An arginine sits on a helix of the target, between a proline-bearing loop and a valine-rich stretch of strand. The target is nicotinamide-nucleotide amidase from Actinomycetes, or possibly one domain of it, and the starting design is an 87-residue minibinder.

Target sequence: MADAFELGERVGAAALGKGLRIAVAESLTSGVIASRLGAAAKSSDWFAGGVVAYAAEAKFRVLKVDPGPVANARCAVQMAKGCVQLLDVDLAVAVTGVGGPEPDEGHPPGTVYVAVSSAVGEVVDQHRFDGEPSEVVARATTAALEMLLAVAEKL

Starting binder: MVKYKKGESALSFFLRLVEYAVEEGVDVRVPLEDGEAILEIYKYGDRFKVYLFAEDEEMAKEFAREVKEKYKNVEVNKTVLMKLPNR

The two are predicted to dock like this:
């Protein structure tokens, strides 16, 4: 498993090679995904930035997520789609879930949904990560970057 | 509690989940193995919102058609997922 810095560099290389602009919509990861992408080489050429929609209301108001529960696949997909539209990019990755230590929305801690939206389609996965909240955030970051890279390479 | 029957299609299983959710007045969240489909059903007052995320476009279309035909209080949202290798 590549670390998040290496994955960020790979995403950037794919974006440059294919002429893609990329954004991110974060919740529990609190800007860590954006930090990894922003640190990558030539990020000003391909990385548009992102939204940290930590509170549910931020998801509804900024990313146009339908009001309701937020730790689910629907919310992750809507966050990604909303981010693409908001920032006018080719693809965006979104994460939402339960970082812990307490369960939420009927999910155990470590339940994380990751989605990518692009002009050619959407993908979404559900994960169950073990560990403390910081470990969940780190694993969610890696999973998001891996999915983002996989979609970028396929475009 | 609705469980997969031996040999049952994804379509049949998802339709039974919608029936269960509507009859019992409950939310449902079910991922399929390999990430090929996710079904989420949420109750909002006397109505339900159903979200199907599936790689199989033909199944997703038929699911949406059958649910809309059978239930007037259900909104169906389908998203055909792109396939990724080694997910």
């Amino acid at each position: 498993m590549a670390d998040a810095f290496e994955l960020g560099e790979r995403v950037g290389a794919a974006a440059l090679g294919k002429g893609l602009r990329i954004a991110v919509a974060e919740s529990l990861t609190s800007g860590v995904i954006a930090s990894r992408l922003g640190a990558a080489a030539k990020s000003s050429d391909w990385f548009a930035g992102g939204v940290v929609a930590y509170a549910a209301e931020a998801k509804f108001r900024v990313l146009k997520v339908d009001p309701g529960p937020v730790a689910n696949a629907r919310c992750a997909v809507q966050m990604a789609k909303g981010c693409v539209q908001l920032l006018d990019v080719d693809l965006a990755v979104a994460v939402t879930g339960v970082g812990g230590p307490e369960p939420d929305e009927g999910h155990p801690p470590g339940t994380v949904y990751v989605a990518v939206s692009s002009a050619v389609g959407e993908v979404v996965d559900q994960h169950r990560f073990d560990g403390e909240p910081s470990e969940v955030v780190a694993r969610a970051t890696t999973a998001a970057l891996e999915m983002l890279l996989a979609v970028a390479e396929k475009l | 509690m609705v469980k997969y029957k031996k040999g049952e299609s994804a379509l049949s299983f998802f339709l039974r989940l919608v029936e269960y959710a509507v009859e019992e007045g409950v939310d449902v969240r079910v991922p399929l193995e390999d990430g090929e489909a996710i079904l989420e059903i949420y109750k909002y007052g006397d109505r339900f919102k159903v979200y199907l995320f599936a790689e199989d476009e033909e199944m997703a279309k038929e699911f949406a058609r059958e649910v809309k035909e059978k239930y007037k209080n259900v909104e169906v949202n389908k998203t055909v997922l792109m396939k990724l290798p080694n997910r």

Every effect on binding described here comes from a computational interface score applied to modelled structures, with nothing measured.

Initially, binder Y51 and F53 rest against that arginine, target R74, while the binder's tail runs along target E122 to D125. Each candidate makes replacements in the running best, the top-ranked binder so far.

## Positions 51 and 87

What does Y51G+R87H do? It ranks far worse than the start. Binder Y51, on strand 3, had hydrogen-bonded to target D66 and leaned on R74, while the tail's R87 formed a salt bridge with target D125. The candidate cannot be placed reliably on the target, and either replacement could be responsible.

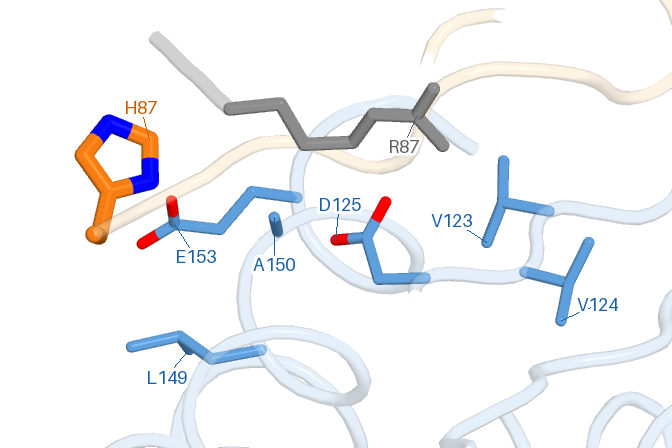
R87H laid onto the earlier pose, with the old side chain gray, the new one orange and target residues, including V124 and D125, blue. These views use one predicted model apiece and draw its polar contacts as dashes; some don't hold up in repeat predictions, and the text doesn't count them.

## Position 42

Does removing a hydroxyl from strand 2 with Y42F matter? The candidate ranks better and becomes the running best. Phenylalanine gives up tyrosine's hydrogen bond to target N72 but still lies against P69 and N72, suggesting that the ring is what this loop rewards.

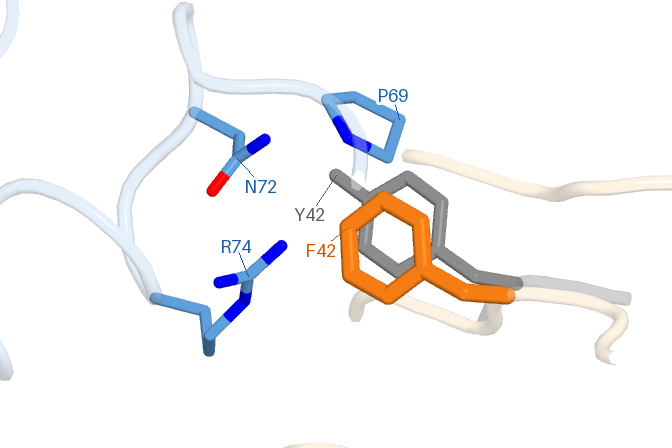
Y42F beside target P69, N72 and R74.

## Position 82

How does M82L fare in the tail? Predicted binding is far weaker. Methionine had nestled against target V120, V151 and K154, with its backbone hydrogen-bonded to that of E122. Branched leucine may fit less easily in this design, but there is no trustworthy pose to show why.

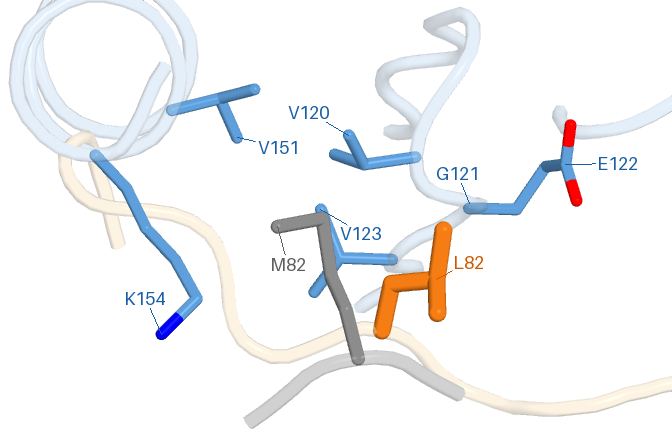
M82L laid onto the earlier pose, near target V120, E122, V151 and K154.

## Positions 40 and 80

What comes of E40D+V80I? The pair is inferior by the score. On strand 2, binder E40 had hydrogen-bonded to the backbone of target A73 and R74, which aspartate, one carbon shorter, only grazes. Binder position 80 hardly meets target E122 as either valine or isoleucine, so lost reach at 40 is the likelier cause, though it is not isolated.

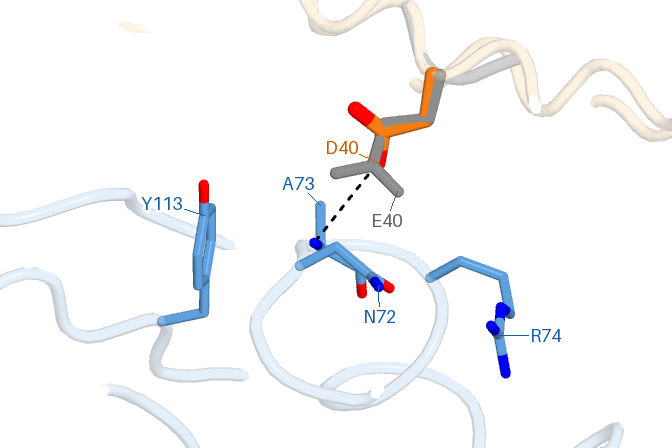
E40D beside target N72, A73 and R74.

## Position 78

Does K78I, on strand 4, make a difference? It is predicted to be helpful and is carried forward. Neither side chain keeps contact with the target. Binder M82 newly touches target G121, but the contacts offer no clear explanation.

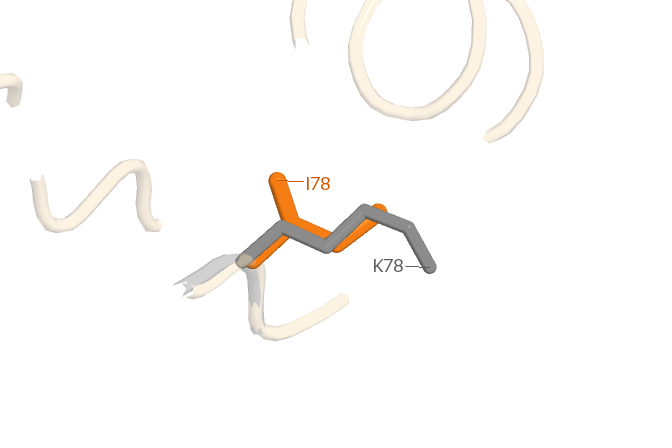
K78I, with no target residue close enough to draw.

## Positions 29 and 82

What happens with R29E+M82L? It ranks better, and both replacements join the running best. On strand 1, binder R29 had hydrogen-bonded to target H107 and the backbone of E105. Glutamate bonds to H107, Y113 and Q126 and rests against Y113, plausibly because those side chains can donate hydrogen bonds to its carboxylate.

Binder L82 keeps the backbone bond to target E122 and the packing against V120 and V151, but loses K154. Since M82L alone ranked far worse, its effect appears to depend on context, which now includes both R29E and K78I.

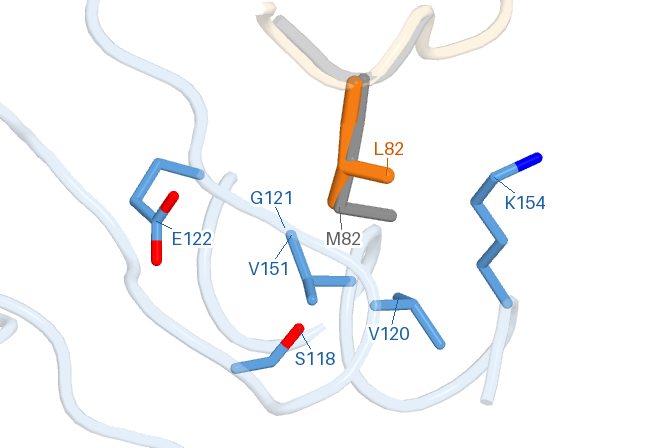
M82L among target V120, G121, E122 and V151.

## Position 17

What if L17A trims a side chain on helix 1? The ranking is about the same, so the running best stands. Neither leucine nor alanine has lasting contact with the target.

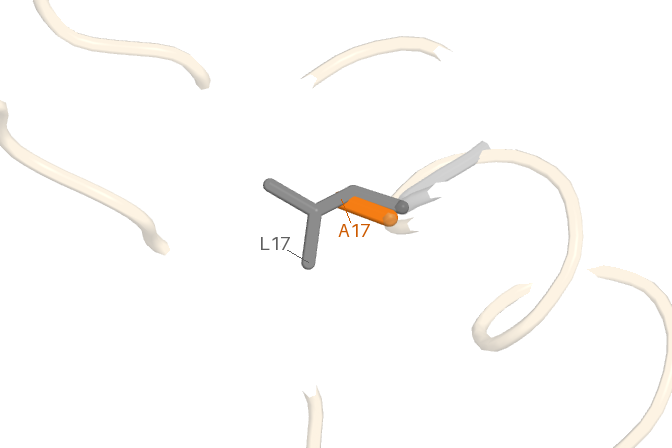
L17A, with no target residue within drawing range.

## Positions 4 and 33

Does Y4R+E33D move the ranking? It is predicted to be harmless, but is not kept. Both binder loop positions stay out of the interface, and renewed contact between binder L82 and target K154 brings no evident benefit.

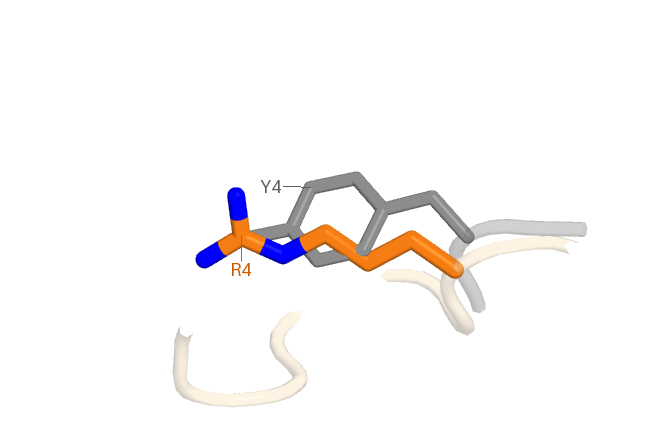
Y4R, with no target residue near enough to show.

## Position 42 again

How does F42N compare? It ranks far worse. Where the ring had covered target P69 and N72, the small, polar asparagine only brushes P69 and R74. Binder E40 gains a salt bridge to target R74 but loses its bond to the A73 backbone, and binder E29 loses its bond to target Q126. Together with Y42F, this suggests that the loop favors a broad, nonpolar face.

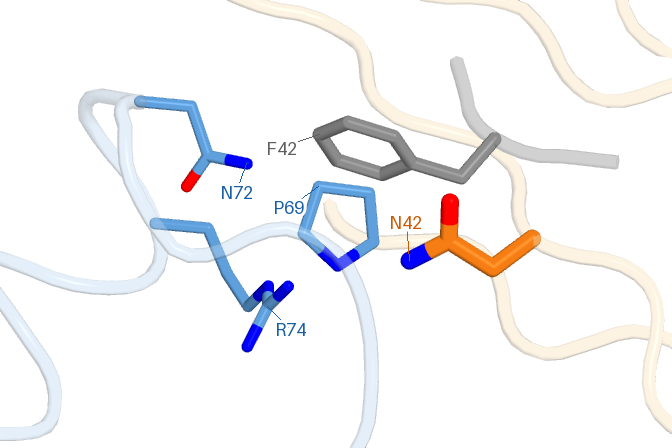
F42N beside target P69, N72 and R74.

## Positions 40, 44 and 82

What follows from E40Y+Y44K+L82R? Predicted binding is much weaker, and no dependable pose emerges. Binder E40 had bonded to the target backbone at A73 and R74, and binder Y44 at P67, while binder L82 lay against target V120 and V151. Losing those bonds or bringing a charge among valines could each hurt, but their effects cannot be separated.

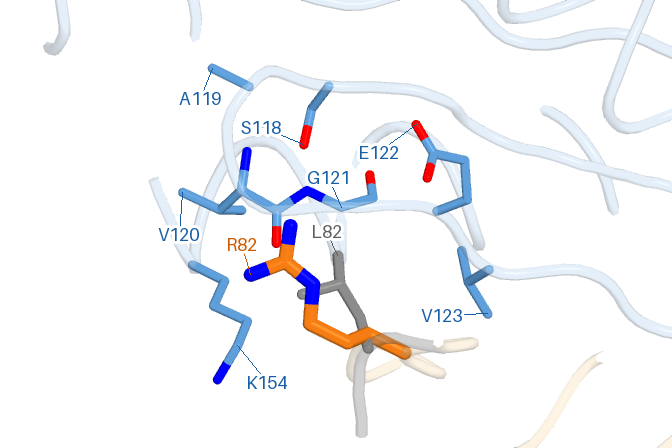
L82R laid onto the earlier pose, near target V120, E122 and K154.

## Position 72

Does K72G, in a binder loop, change anything? The candidate is about level by the score and is set aside. Lysine makes no sustained contact with the target here, and neither does glycine.

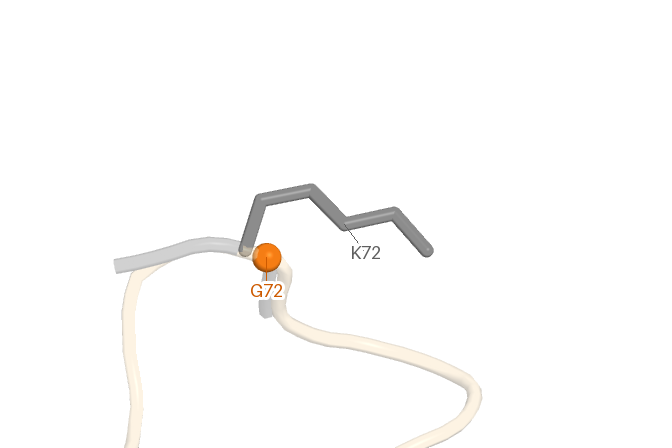
K72G, with no target residue close enough to appear.

## Position 33

What does E33D do alone? It is predicted to be harmless, leaving the running best unchanged. Shortening an acidic side chain probably matters little in this loop, where it has no regular target partner.

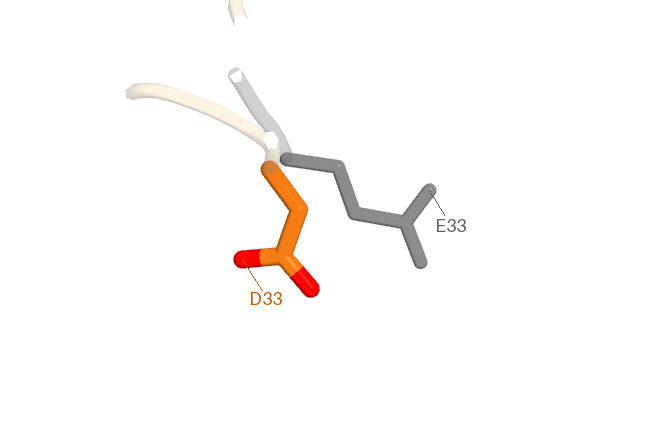
E33D, with no target residue in drawing range.

## Positions 34 and 79

Where does D34A+T79F land? It is far inferior by the score. Binder loop position 34 remains off the interface. On strand 4, threonine had skimmed target E122, whereas phenylalanine presses against target V77 and K81.

Meanwhile, binder E29 loses its packing against target Y113 and its bond to Q126, and binder L81 leaves target V123. The bulky ring may win its contacts at the expense of others, although D34A could contribute.

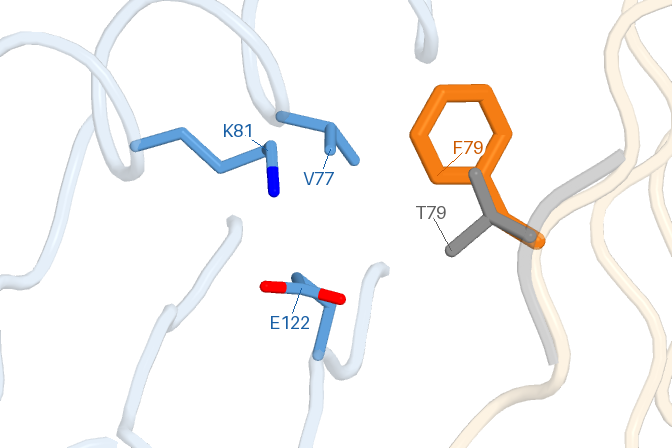
T79F near target V77, K81 and E122.

## Position 87

How does R87H fare by itself? It ranks about the same, and arginine stays. Histidine trades the salt bridge with target D125 for a hydrogen bond and packing against the same residue. That tolerance points toward Y51G as the problem in the first candidate, though the surrounding design has since changed.

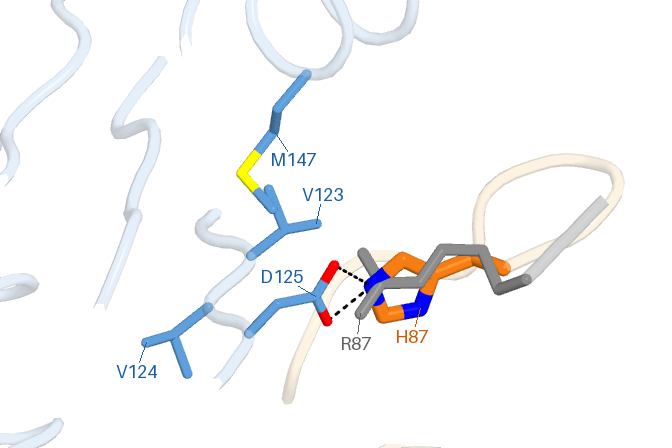
R87H beside target V123, V124 and D125.

## Positions 17, 37 and 69

What is the effect of L17A+A37G+E69S? Predicted binding is essentially unchanged, and the set is not adopted. These binder positions, on helix 1, strand 2 and helix 2, lack stable target contacts before and after. Binder E29 loses its bond to target Q126, so that bond alone seems dispensable.

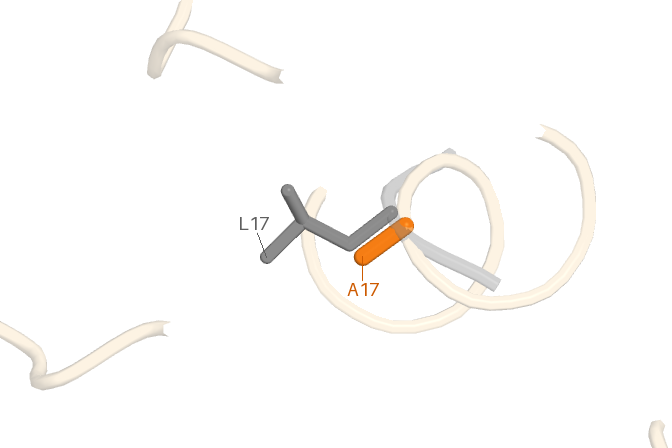
L17A, with no target residue near enough to draw.

## Positions 1, 17 and 24

And M1E+L17A+E24K? This candidate is superior by the score and becomes the running best. None of these positions, at the binder's N-terminus and on helix 1, steadily touches the target in either form, and binder E29 loses its bond to target H107. The contacts do not explain the gain. L17A alone was neutral, which suggests a role for the charge changes or the combination.

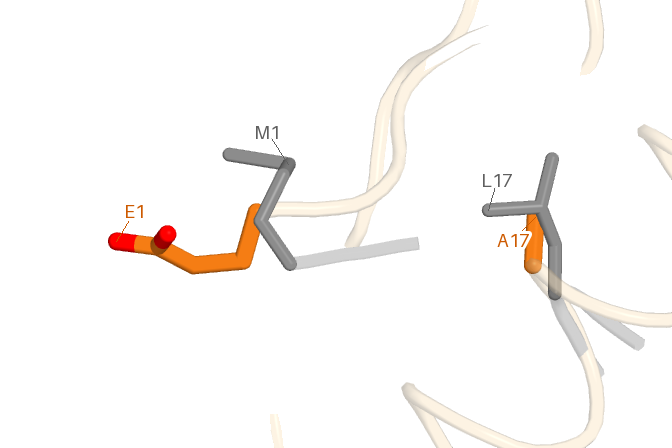
M1E and L17A, with no target residue close enough to show.

## Positions 40, 53 and 83

What does E40D+F53L+K83P bring? It is expected to hurt greatly. Aspartate again falls short of the target backbone at A73 and R74. On strand 3, leucine retains phenylalanine's contacts with target R74 and V77 but loses A73 and V124. In the tail, proline swaps a glancing touch on target K154 for one on V123. The whole pose shifts, and no single replacement can take the blame.

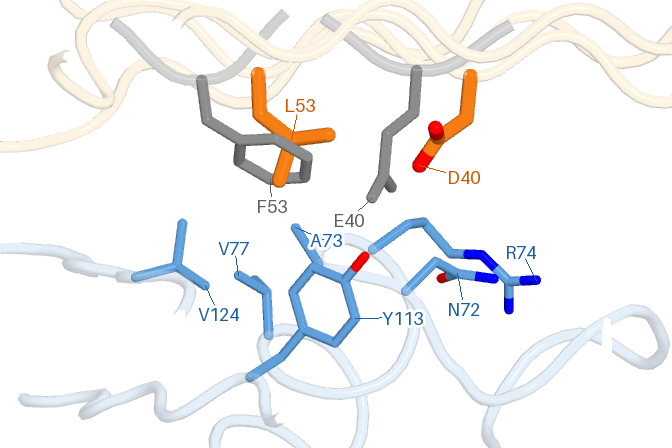
F53L and E40D near target A73, R74, V77 and V124.

## What this target wants

The overall best design carries M1E+L17A+E24K+R29E+Y42F+K78I+M82L. It ranks far better than the start, and its interface is confidently predicted.

Final binder: EVKYKKGESALSFFLRAVEYAVEKGVDVEVPLEDGEAILEIFKYGDRFKVYLFAEDEEMAKEFAREVKEKYKNVEVNITVLLKLPNR

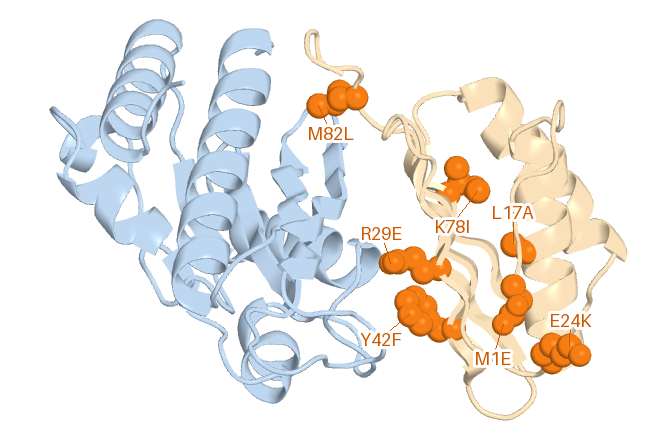
The final complex, with the target pale blue, the binder pale orange and side chains that differ from the start as orange spheres.

On the binder's sheet, the predictions favor aromatic side chains: F42 against target P69 and N72, Y51 against target R74, and F53 across target A73, R74, V77 and V124. The evidence is most direct at 42, since 51 and 53 change only alongside other positions. They also favor glutamate at binder position 40, long enough to reach the target backbone, and at 29, facing target Y113 and Q126.

In the modelled tail, nonpolar L81, L82 and L84 cover the target's patch of V120, V123, V124, A150 and V151, with a backbone bond from binder position 82 to target E122. Leucine at 82 is favored only in context, while either arginine or histidine at binder position 87 can partner target D125.

The predictions argue against a small polar residue at binder position 42. Less directly, they discourage shortening 40, removing the rings at 51 or 53, adding bulk at 79 and placing a charge at 82.